# Substitutions in a nanobody against Speedy protein E5-like

The target is Speedy protein E5-like isoform X2, from Boreoeutheria. Its site is a largely helical surface with adjoining loops, offering both charged and nonpolar side chains. The binder is a nanobody of 113 residues. Nothing here is measured: every structure and every effect on binding comes from a model.

Target sequence: MRGRKRRRSMDVKAAAQESSIPASSSTTSEAISELRSWKKRGQKRNIWTVNHVEGTKLRMNKRRRPSYRPEDQEAFYRLLEDPAIQSFLEADIFLKVSDKYLLSMVVEYFGRVGLPGHLYNRIHFFLALYIASDMEEDNPTSKRSIFQFLLGREHWPDLYKEFLKLKVEFFHAMGHRAWVTPELCEEIQAQNPHHWVWSRVRQCAP

Starting binder sequence: EVQLVESGGGVVQPGGSLRLSCVASRIKVSRTKMAWYRQTPGNQRDWLATINVPGKISYADSVKGRFTVSRDNAKNTVYLQMNSLRPEDTALYYCRDRMLEYWGQGTLVTVSS

Modelled complex:
Amino acid sequence: MRGRKRRRSMDVKAAAQESSIPASSSTTSEAISELRSWKKRGQKRNIWTVNHVEGTKLRMNKRRRPSYRPEDQEAFYRLLEDPAIQSFLEADIFLKVSDKYLLSMVVEYFGRVGLPGHLYNRIHFFLALYIASDMEEDNPTSKRSIFQFLLGREHWPDLYKEFLKLKVEFFHAMGHRAWVTPELCEEIQAQNPHHWVWSRVRQCAP
Amino acid sequence: EVQLVESGGGVVQPGGSLRLSCVASRIKVSRTKMAWYRQTPGNQRDWLATINVPGKISYADSVKGRFTVSRDNAKNTVYLQMNSLRPEDTALYYCRDRMLEYWGQGTLVTVSS
């Protein structure tokens, strides 16, 4: 077998994420249901201190600190084996919304939210990834593929506002702290340096 | 509850300059990703520029070199300095909090001779 037919490597531009949104049809109904149930089960951590006029306890530090826990890492690696998440990662062939830095940010975001690790599901994963992409992307186009994949072609125009509402709630649960330094991302990767996920390096070659 | 108020729009001749301001309340512009957009009638809002939490700024190609973003954390304000204005820059200009999905009400800029 010559392997020339794999993934149309010949059509690099048309392999762009815009045209190859996977039809993960079996997960669309589940995604809609999960979006609604997540909002009811979400928990917030008060991880900030001092100068909180609305009851937040944020203390301004000169240095950012890791928030992720072993259970957040365990939840992240478990979710990487989720069939819908696997399909999404395969569909992002240029790694525009799921490179190793964006995925490292997901781990830290789980720690900032602070749910028990077993409660994280695929919806939390995509919400966190959307926030990470939003923080790192200047052009807003690429991150749309996240909710377009999750909600499917038929439903994303009707449901993306619900997704964005939950994204804002996730951001609130993170204590409004979405910035993650490259150094912290690299520390997260270094905890399991041989895992396949940390080989996802975004390529900028023409 | 969160409010973004744009100001500084007006009428200006081609080649002129304007400085837009976006004053935020109940959020900190230094802790979120702030962006400028513009809209002409019948069209989608076009992204112009973004300033991220550490202060890195990015521009759309259409305005790079002519527009400059800055942020004053003490005044909780983001600015858009617009130079070398052209008739095609005529639009309603918005600032946005990208993380909270929040928009200002917009300020009108008209570039005409």
């Amino acid at each position: 077998m010559r392997g020339r037919k794999r993934r149309r490597s010949m059509d690099v531009k048309a392999a762009a994420q815009e045209s190859s949104i996977p039809a993960s049809s079996s997960t669309t109904s589940e995604a809609i249901s999960e979006l609604r149930s997540w909002k009811k089960r979400g928990q917030k951590r008060n991880i900030w201190t001092v100068n909180h006029v609305e009851g937040t306890k944020l203390r301004m530090n000169k240095r950012r600190r890791p928030s992720y826990r072993p259970e957040d890492q365990e939840a992240f690696y478990r979710l990487l084996e989720d069939p819908a998440i696997q399909s999404f990662l395969e569909a992002d062939i240029f790694l525009k919304v799921s490179d190793k830095y964006l995925l490292s940010m997901v781990v830290e975001y789980f720690g900032r939210v602070g749910l028990p690790g077993h409660l994280y599901n695929r919806i939390h994963f995509f919400l966190a990834l959307y926030i990470a992409s939003d923080m790192e992307e200047d052009n807003p186009t690429s991150k749309r593929s996240i909710f377009q994949f999750l909600l499917g072609r038929e439903h994303w125009p009707d449901l993306y506002k619900e997704f964005l509402k939950l994204k804002v709630e996730f951001f609130h649960a993170m204590g409004h702290r979405a910035w993650v330094t490259p150094e912290l991302c690299e520390e997260i990767q270094a905890q399991n340096p041989h895992h396949w996920v940390w080989s996802r390096v975004r390529q900028c070659a023409p | 509850e969160v409010q973004l108020v744009e100001s500084g729009g007006g009428v200006v001749q081609p080649g002129g300059s304007l400085r837009l301001s976006c004053v935020a309340s109940r959020i900190k512009v230094s802790r979120t990703k702030m962006a400028w957009y513009r809209q002409t009638p019948g069209n989608q809002r076009d992204w112009l520029a973004t300033i991220n939490v550490p202060g890195k700024i990015s521009y759309a190609d259409s305005v790079k070199g002519r527009f400059t973003v800055s942020r004053d954390n003490a005044k909780n304000t983001v600015y858009l300095q617009m130079n070398s204005l052209r008739p095609e820059d005529t639009a309603l200009y918005y600032c946005r909090d990208r993380m909270l999905e929040y928009w200002g009400q917009g300020t009108l800029v008209t570039v005409s001779s």

Numbering runs sequentially along each chain and follows no antibody scheme. Each variant carries one substitution in the binder and is compared with the parent, the best design up to that point.

1. What does arginine in place of Glu101 do to affinity for the target? Prediction: it lowers it sharply. In the parent, this CDR3 glutamate lies against the target's Lys167 and forms a salt bridge with it, despite the like charge of the target's Asp134 nearby. The variant has no reliable pose, plausibly because a positive side chain cannot keep that pairing.

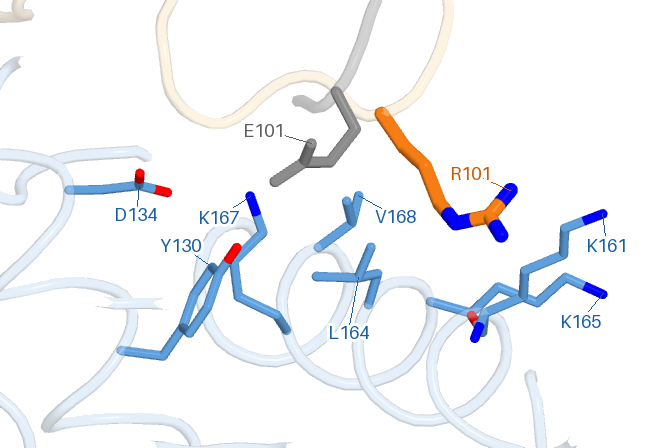
Arginine in place of Glu101 near the target's Asp134 and Lys167, with the old side chain gray, the new one orange and target residues blue. In every panel, a dashed line is a polar contact in that particular model; the discussion ignores those that don't recur across predictions.

2. With tryptophan in place of Lys33, how would the binder fare? Prediction: far worse than the parent. This CDR1 lysine hydrogen-bonds to the target's backbone at Asp134, Met135 and Glu137, and rests against Met135. The model cannot place the variant with confidence. A rigid indole probably cannot reproduce the bonds made by lysine's compact amino tip.

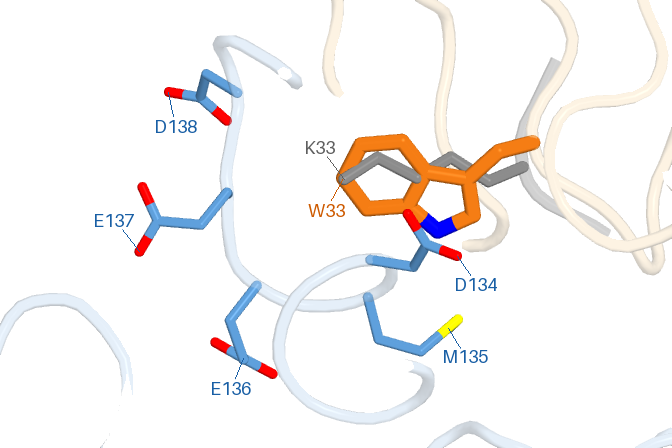
Tryptophan in place of Lys33, beside target residues Asp134 through Asp138.

3. Does isoleucine in place of Lys28 hurt binding? Prediction: no, it is essentially neutral. Neither side chain at this CDR1 position keeps a lasting contact with the target, which may be why losing the charge matters so little. The parent keeps its lysine.

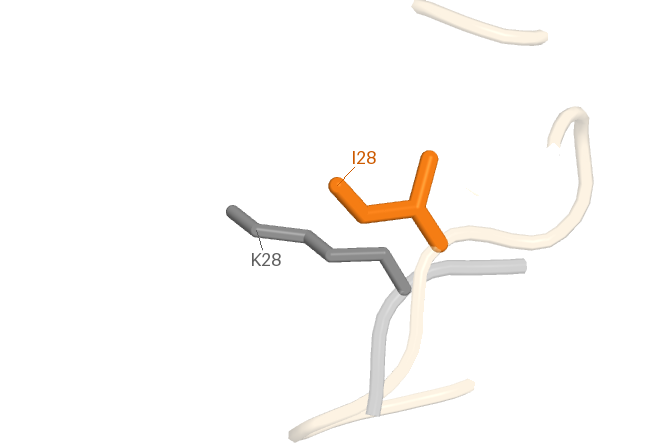
Isoleucine in place of Lys28, with no target residue close enough to draw.

4. Is the variant with threonine in place of Asn52 an improvement? Prediction: no, it is a step backward. Asn52, in CDR2, only grazes the target's Trp179, yet the variant has no dependable pose. So faint a contact does not explain the loss; threonine's branching might disturb the loop.

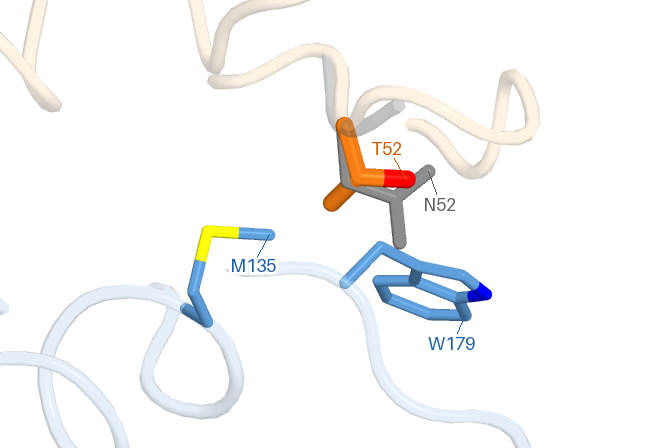
Threonine in place of Asn52, laid onto the parent's pose near the target's Met135 and Trp179.

5. Does the variant with arginine in place of Lys33 outperform the parent? Prediction: no, it underperforms badly. Arginine preserves the positive charge, but no convincing pose emerges. The hydrogen bonds to the target's backbone at Asp134, Met135 and Glu137 seem to require lysine's geometry, which a broad, flat guanidinium group lacks.

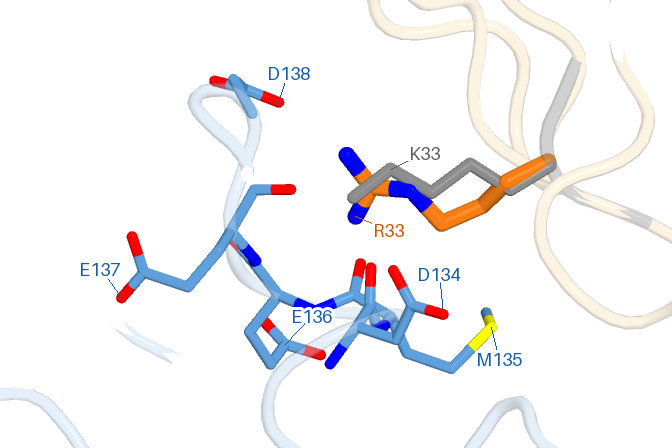
Arginine in place of Lys33, laid onto the parent's pose beside target residues Asp134 through Asp138.

6. What does phenylalanine in place of Glu101 do to affinity? Prediction: it lowers it greatly. An uncharged ring cannot form the salt bridge with the target's Lys167, and the variant's placement is uncertain. Relieving the repulsion from the target's Asp134 apparently offers too little in return.

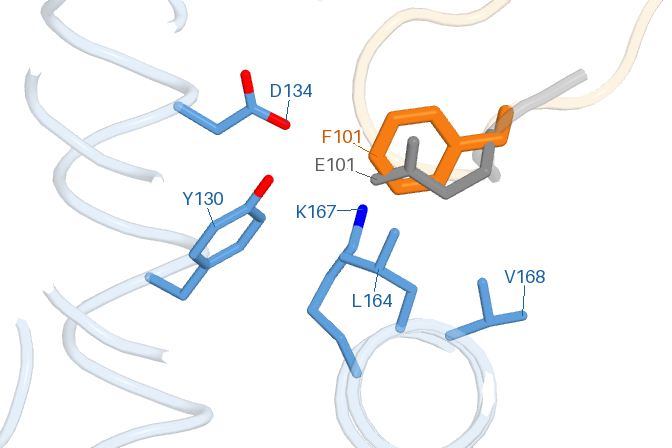
Phenylalanine in place of Glu101, near the target's Asp134, Leu164, Lys167 and Val168.

7. Were the binder to carry aspartate in place of Leu100, how would it fare? Prediction: worse than the parent. This CDR3 leucine sits against the target's Phe171, and the model finds no trustworthy pose without it. A short, charged side chain is probably a poor partner for that nonpolar ring.

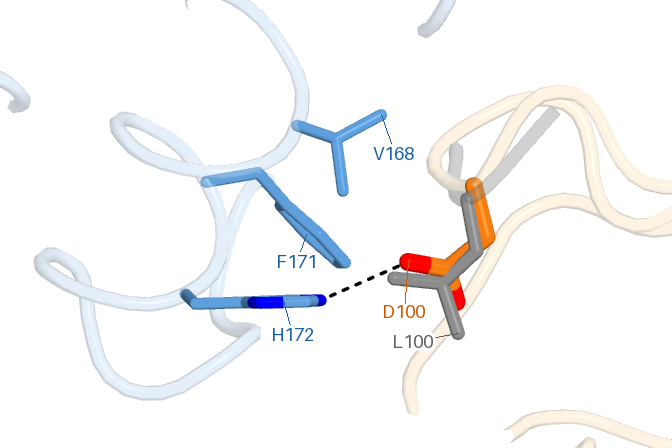
Aspartate in place of Leu100, near the target's Val168, Phe171 and His172.

8. Does histidine in place of Arg98 hurt binding? Prediction: no, it helps. Arg98, in CDR3, forms a salt bridge with the target's Asp134 but also sits near the positive Lys143. Histidine hydrogen-bonds to Asp134, lies against it and keeps the backbone hydrogen bond to the target's Lys167. Elsewhere in the binder, Met99 now touches Asp134, while Lys33 gains a salt bridge to it and loses its bond to the Met135 backbone. Easing the repulsion from Lys143 may account for the gain. This variant becomes the parent.

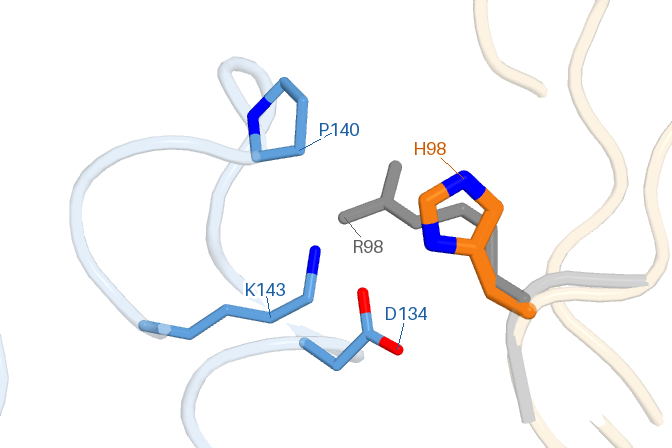
Histidine in place of Arg98, with the old binder laid onto the new pose near the target's Asp134 and Lys143.

9. Is the variant with aspartate in place of Glu101 an improvement? Prediction: no, it is a large step backward. In the current parent, the glutamate contacts the target's Val168 as well as pairing with Lys167. Aspartate has the same charge on a shorter chain and yields no reliable pose, suggesting that reach matters along with charge.

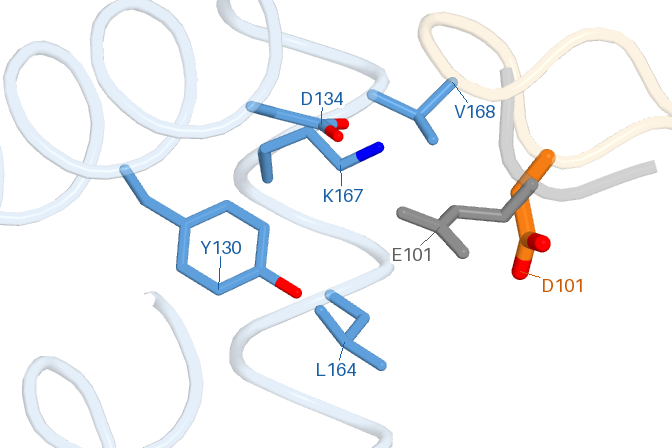
Aspartate in place of Glu101, near the target's Asp134, Lys167 and Val168.

10. Does the variant with histidine in place of Met99 outperform the parent? Prediction: no, it falls far behind. This CDR3 methionine nestles against the target's Asp134, Met135 and Phe171. Histidine keeps those contacts and the backbone bond to Lys167, and also reaches Ile131 and Ala178, but the binder shifts. Its Lys33 trades a salt bridge with Asp134 for one with Asp138, and Ile27 meets the target's His176, while Trp47 and Ser58 stop packing against Pro140 and Asp138, respectively. A polar ring probably suits this mostly nonpolar patch poorly, however much it touches.

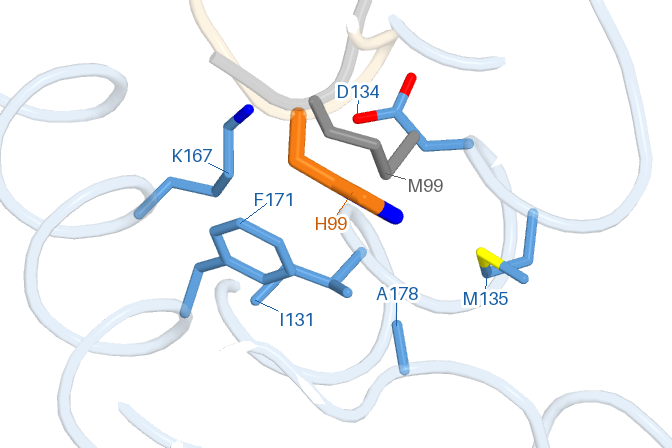
Histidine in place of Met99, among the target's Ile131, Asp134, Met135, Phe171 and Ala178.

11. What does valine in place of Leu100 do to affinity? Prediction: it lowers it. Valine still meets the target's Phe171, but the pose moves. The binder's framework Trp47 loses contact with the target's Pro140, and its Arg96 is no longer near the like-charged Lys143. Leucine's extra length may let it reach the ring without displacing the binder.

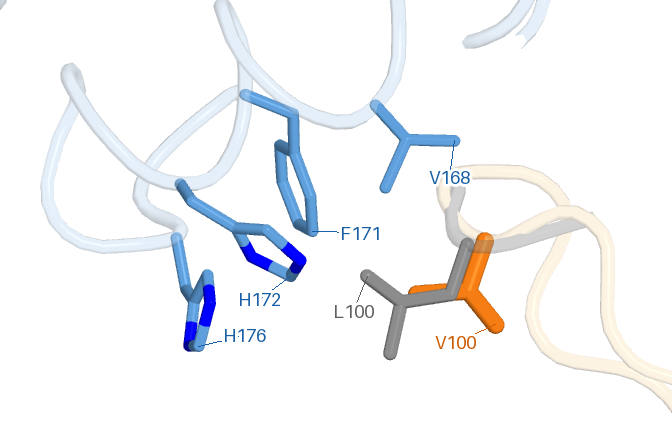
Valine in place of Leu100, near the target's Val168, Phe171 and His176.

12. With tryptophan in place of Lys33, now alongside His98, how would the binder fare? Prediction: far worse than the parent. Here the lysine hydrogen-bonds to the target's backbone at Asp134 and Glu137 and forms a salt bridge with Asp134. Tryptophan again leaves the pose unresolved, so the need for lysine appears to persist in this background.

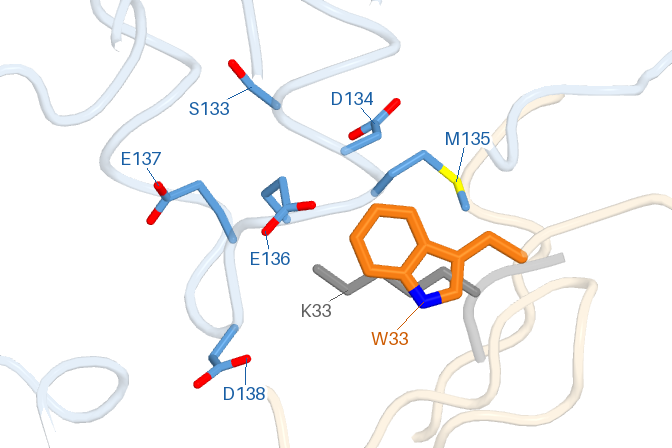
Tryptophan in place of Lys33, beside target residues Ser133 through Asp138.

13. Does leucine in place of Met99 hurt binding? Prediction: no, it helps. Leucine retains the packing against the target's Met135 and Phe171 and the backbone bond to Lys167, while dropping the contact with Asp134. The contacts alone do not explain the gain, though a less flexible, fully nonpolar side chain may settle into this patch more readily. This variant becomes the parent.

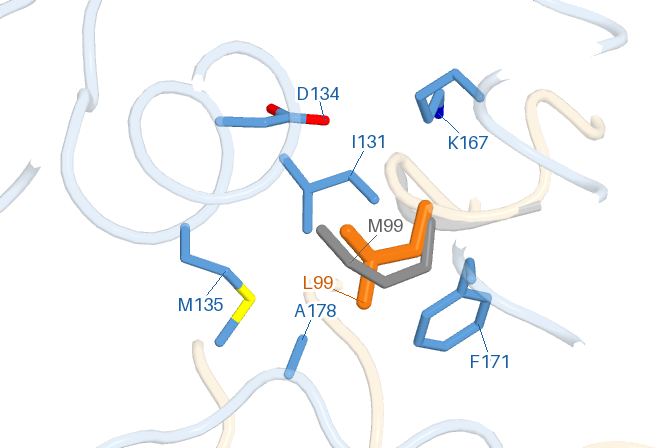
Leucine in place of Met99, among the target's Asp134, Met135, Lys167 and Phe171.

14. Is the variant with alanine in place of Val53 an improvement? Prediction: no, it is a setback. This CDR2 valine rests against the target's Met135 and Trp179, which alanine merely brushes. The binder gains contacts from Ile27 to His176 and from Leu99 to Asp134, but these apparently do not repay the lost nonpolar packing.

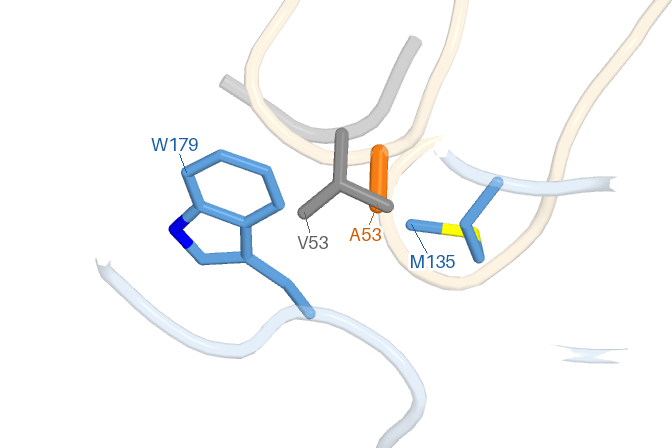
Alanine in place of Val53, beside the target's Met135 and Trp179.

15. Does the variant with isoleucine in place of His98 outperform the parent? Prediction: yes, by a wide margin. Isoleucine gives up the hydrogen bond to the target's Asp134 but still lies against that residue and keeps the backbone bond to Lys167. The binder's Leu99 also regains contact with Asp134. A compact, uncharged fit seems to matter more here than a polar bond to the aspartate. This variant becomes the parent.

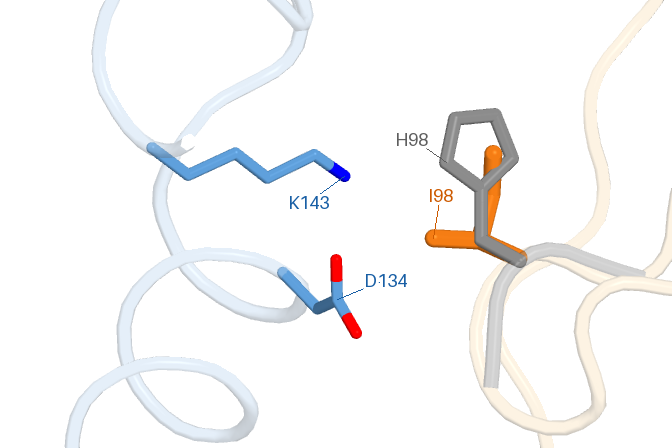
Isoleucine in place of His98, near the target's Asp134 and Lys143.

16. What does tryptophan in place of Ile98 do to affinity? Prediction: it lowers it steeply. Tryptophan lies against the target's Asp134 and hydrogen-bonds to its backbone, but the binder's backbone bond from this position to Lys167 disappears. The binder also loses Asn52's hydrogen bond to the Met135 backbone, Val53's packing against Met135 and Glu101's packing against Lys167. The large ring probably keeps neighboring residues from seating closely.

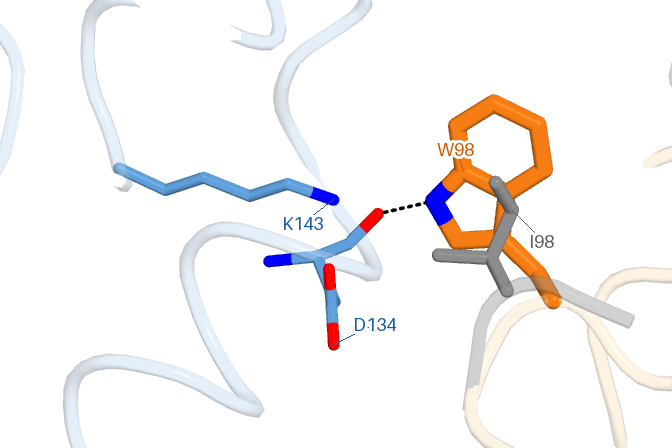
Tryptophan in place of Ile98, near the target's Asp134 and Lys143.

17. Were the binder to carry alanine in place of Ser58, how would it fare? Prediction: about on par with the parent. This CDR2 serine hydrogen-bonds to the target's Asp138, which alanine hardly touches. The bond seems to add little, perhaps because water can replace it. The parent keeps its serine.

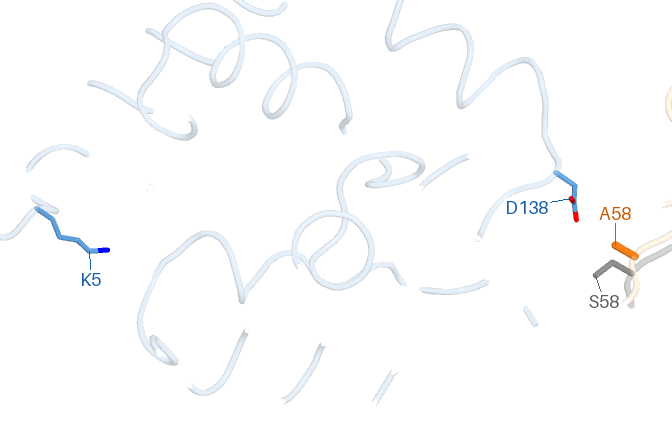
Alanine in place of Ser58, near the target's Asp138 and Lys5.

The best design overall is variant 15, with isoleucine in place of Arg98 and leucine in place of Met99. It is predicted to bind far better than the starting nanobody, and its interface is modelled with confidence.

Final binder sequence: EVQLVESGGGVVQPGGSLRLSCVASRIKVSRTKMAWYRQTPGNQRDWLATINVPGKISYADSVKGRFTVSRDNAKNTVYLQMNSLRPEDTALYYCRDILLEYWGQGTLVTVSS

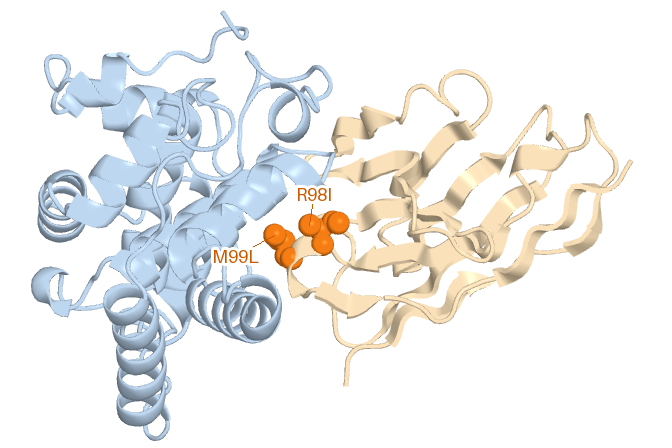
The whole final complex, with the target pale blue, the binder pale orange and the side chains that differ from the start as orange spheres.

For this target, the predictions favor nonpolar packing flanked by precisely placed charges. The binder's Lys33 bonds to the target's backbone at Asp134, Met135 and Glu137, and in the final design pairs with Asp138; neither arginine nor tryptophan stands in for it. The binder's Glu101 reaches the target's Lys167, and a shorter acid, a positive charge or an aromatic ring is strongly disfavored there.

Between those charges, the predictions favor aliphatic side chains of the right size: isoleucine at binder position 98 against Asp134, leucine at 99 against Met135 and Phe171, and leucine at 100 against Phe171. In CDR2, they favor valine at 53 against Met135 and Trp179, and asparagine over threonine at 52. They argue against arginine or tryptophan at 98, histidine at 99, valine or aspartate at 100, and alanine at 53. Positions 28 and 58 tolerate the substitutions tried, with no meaningful change in predicted binding.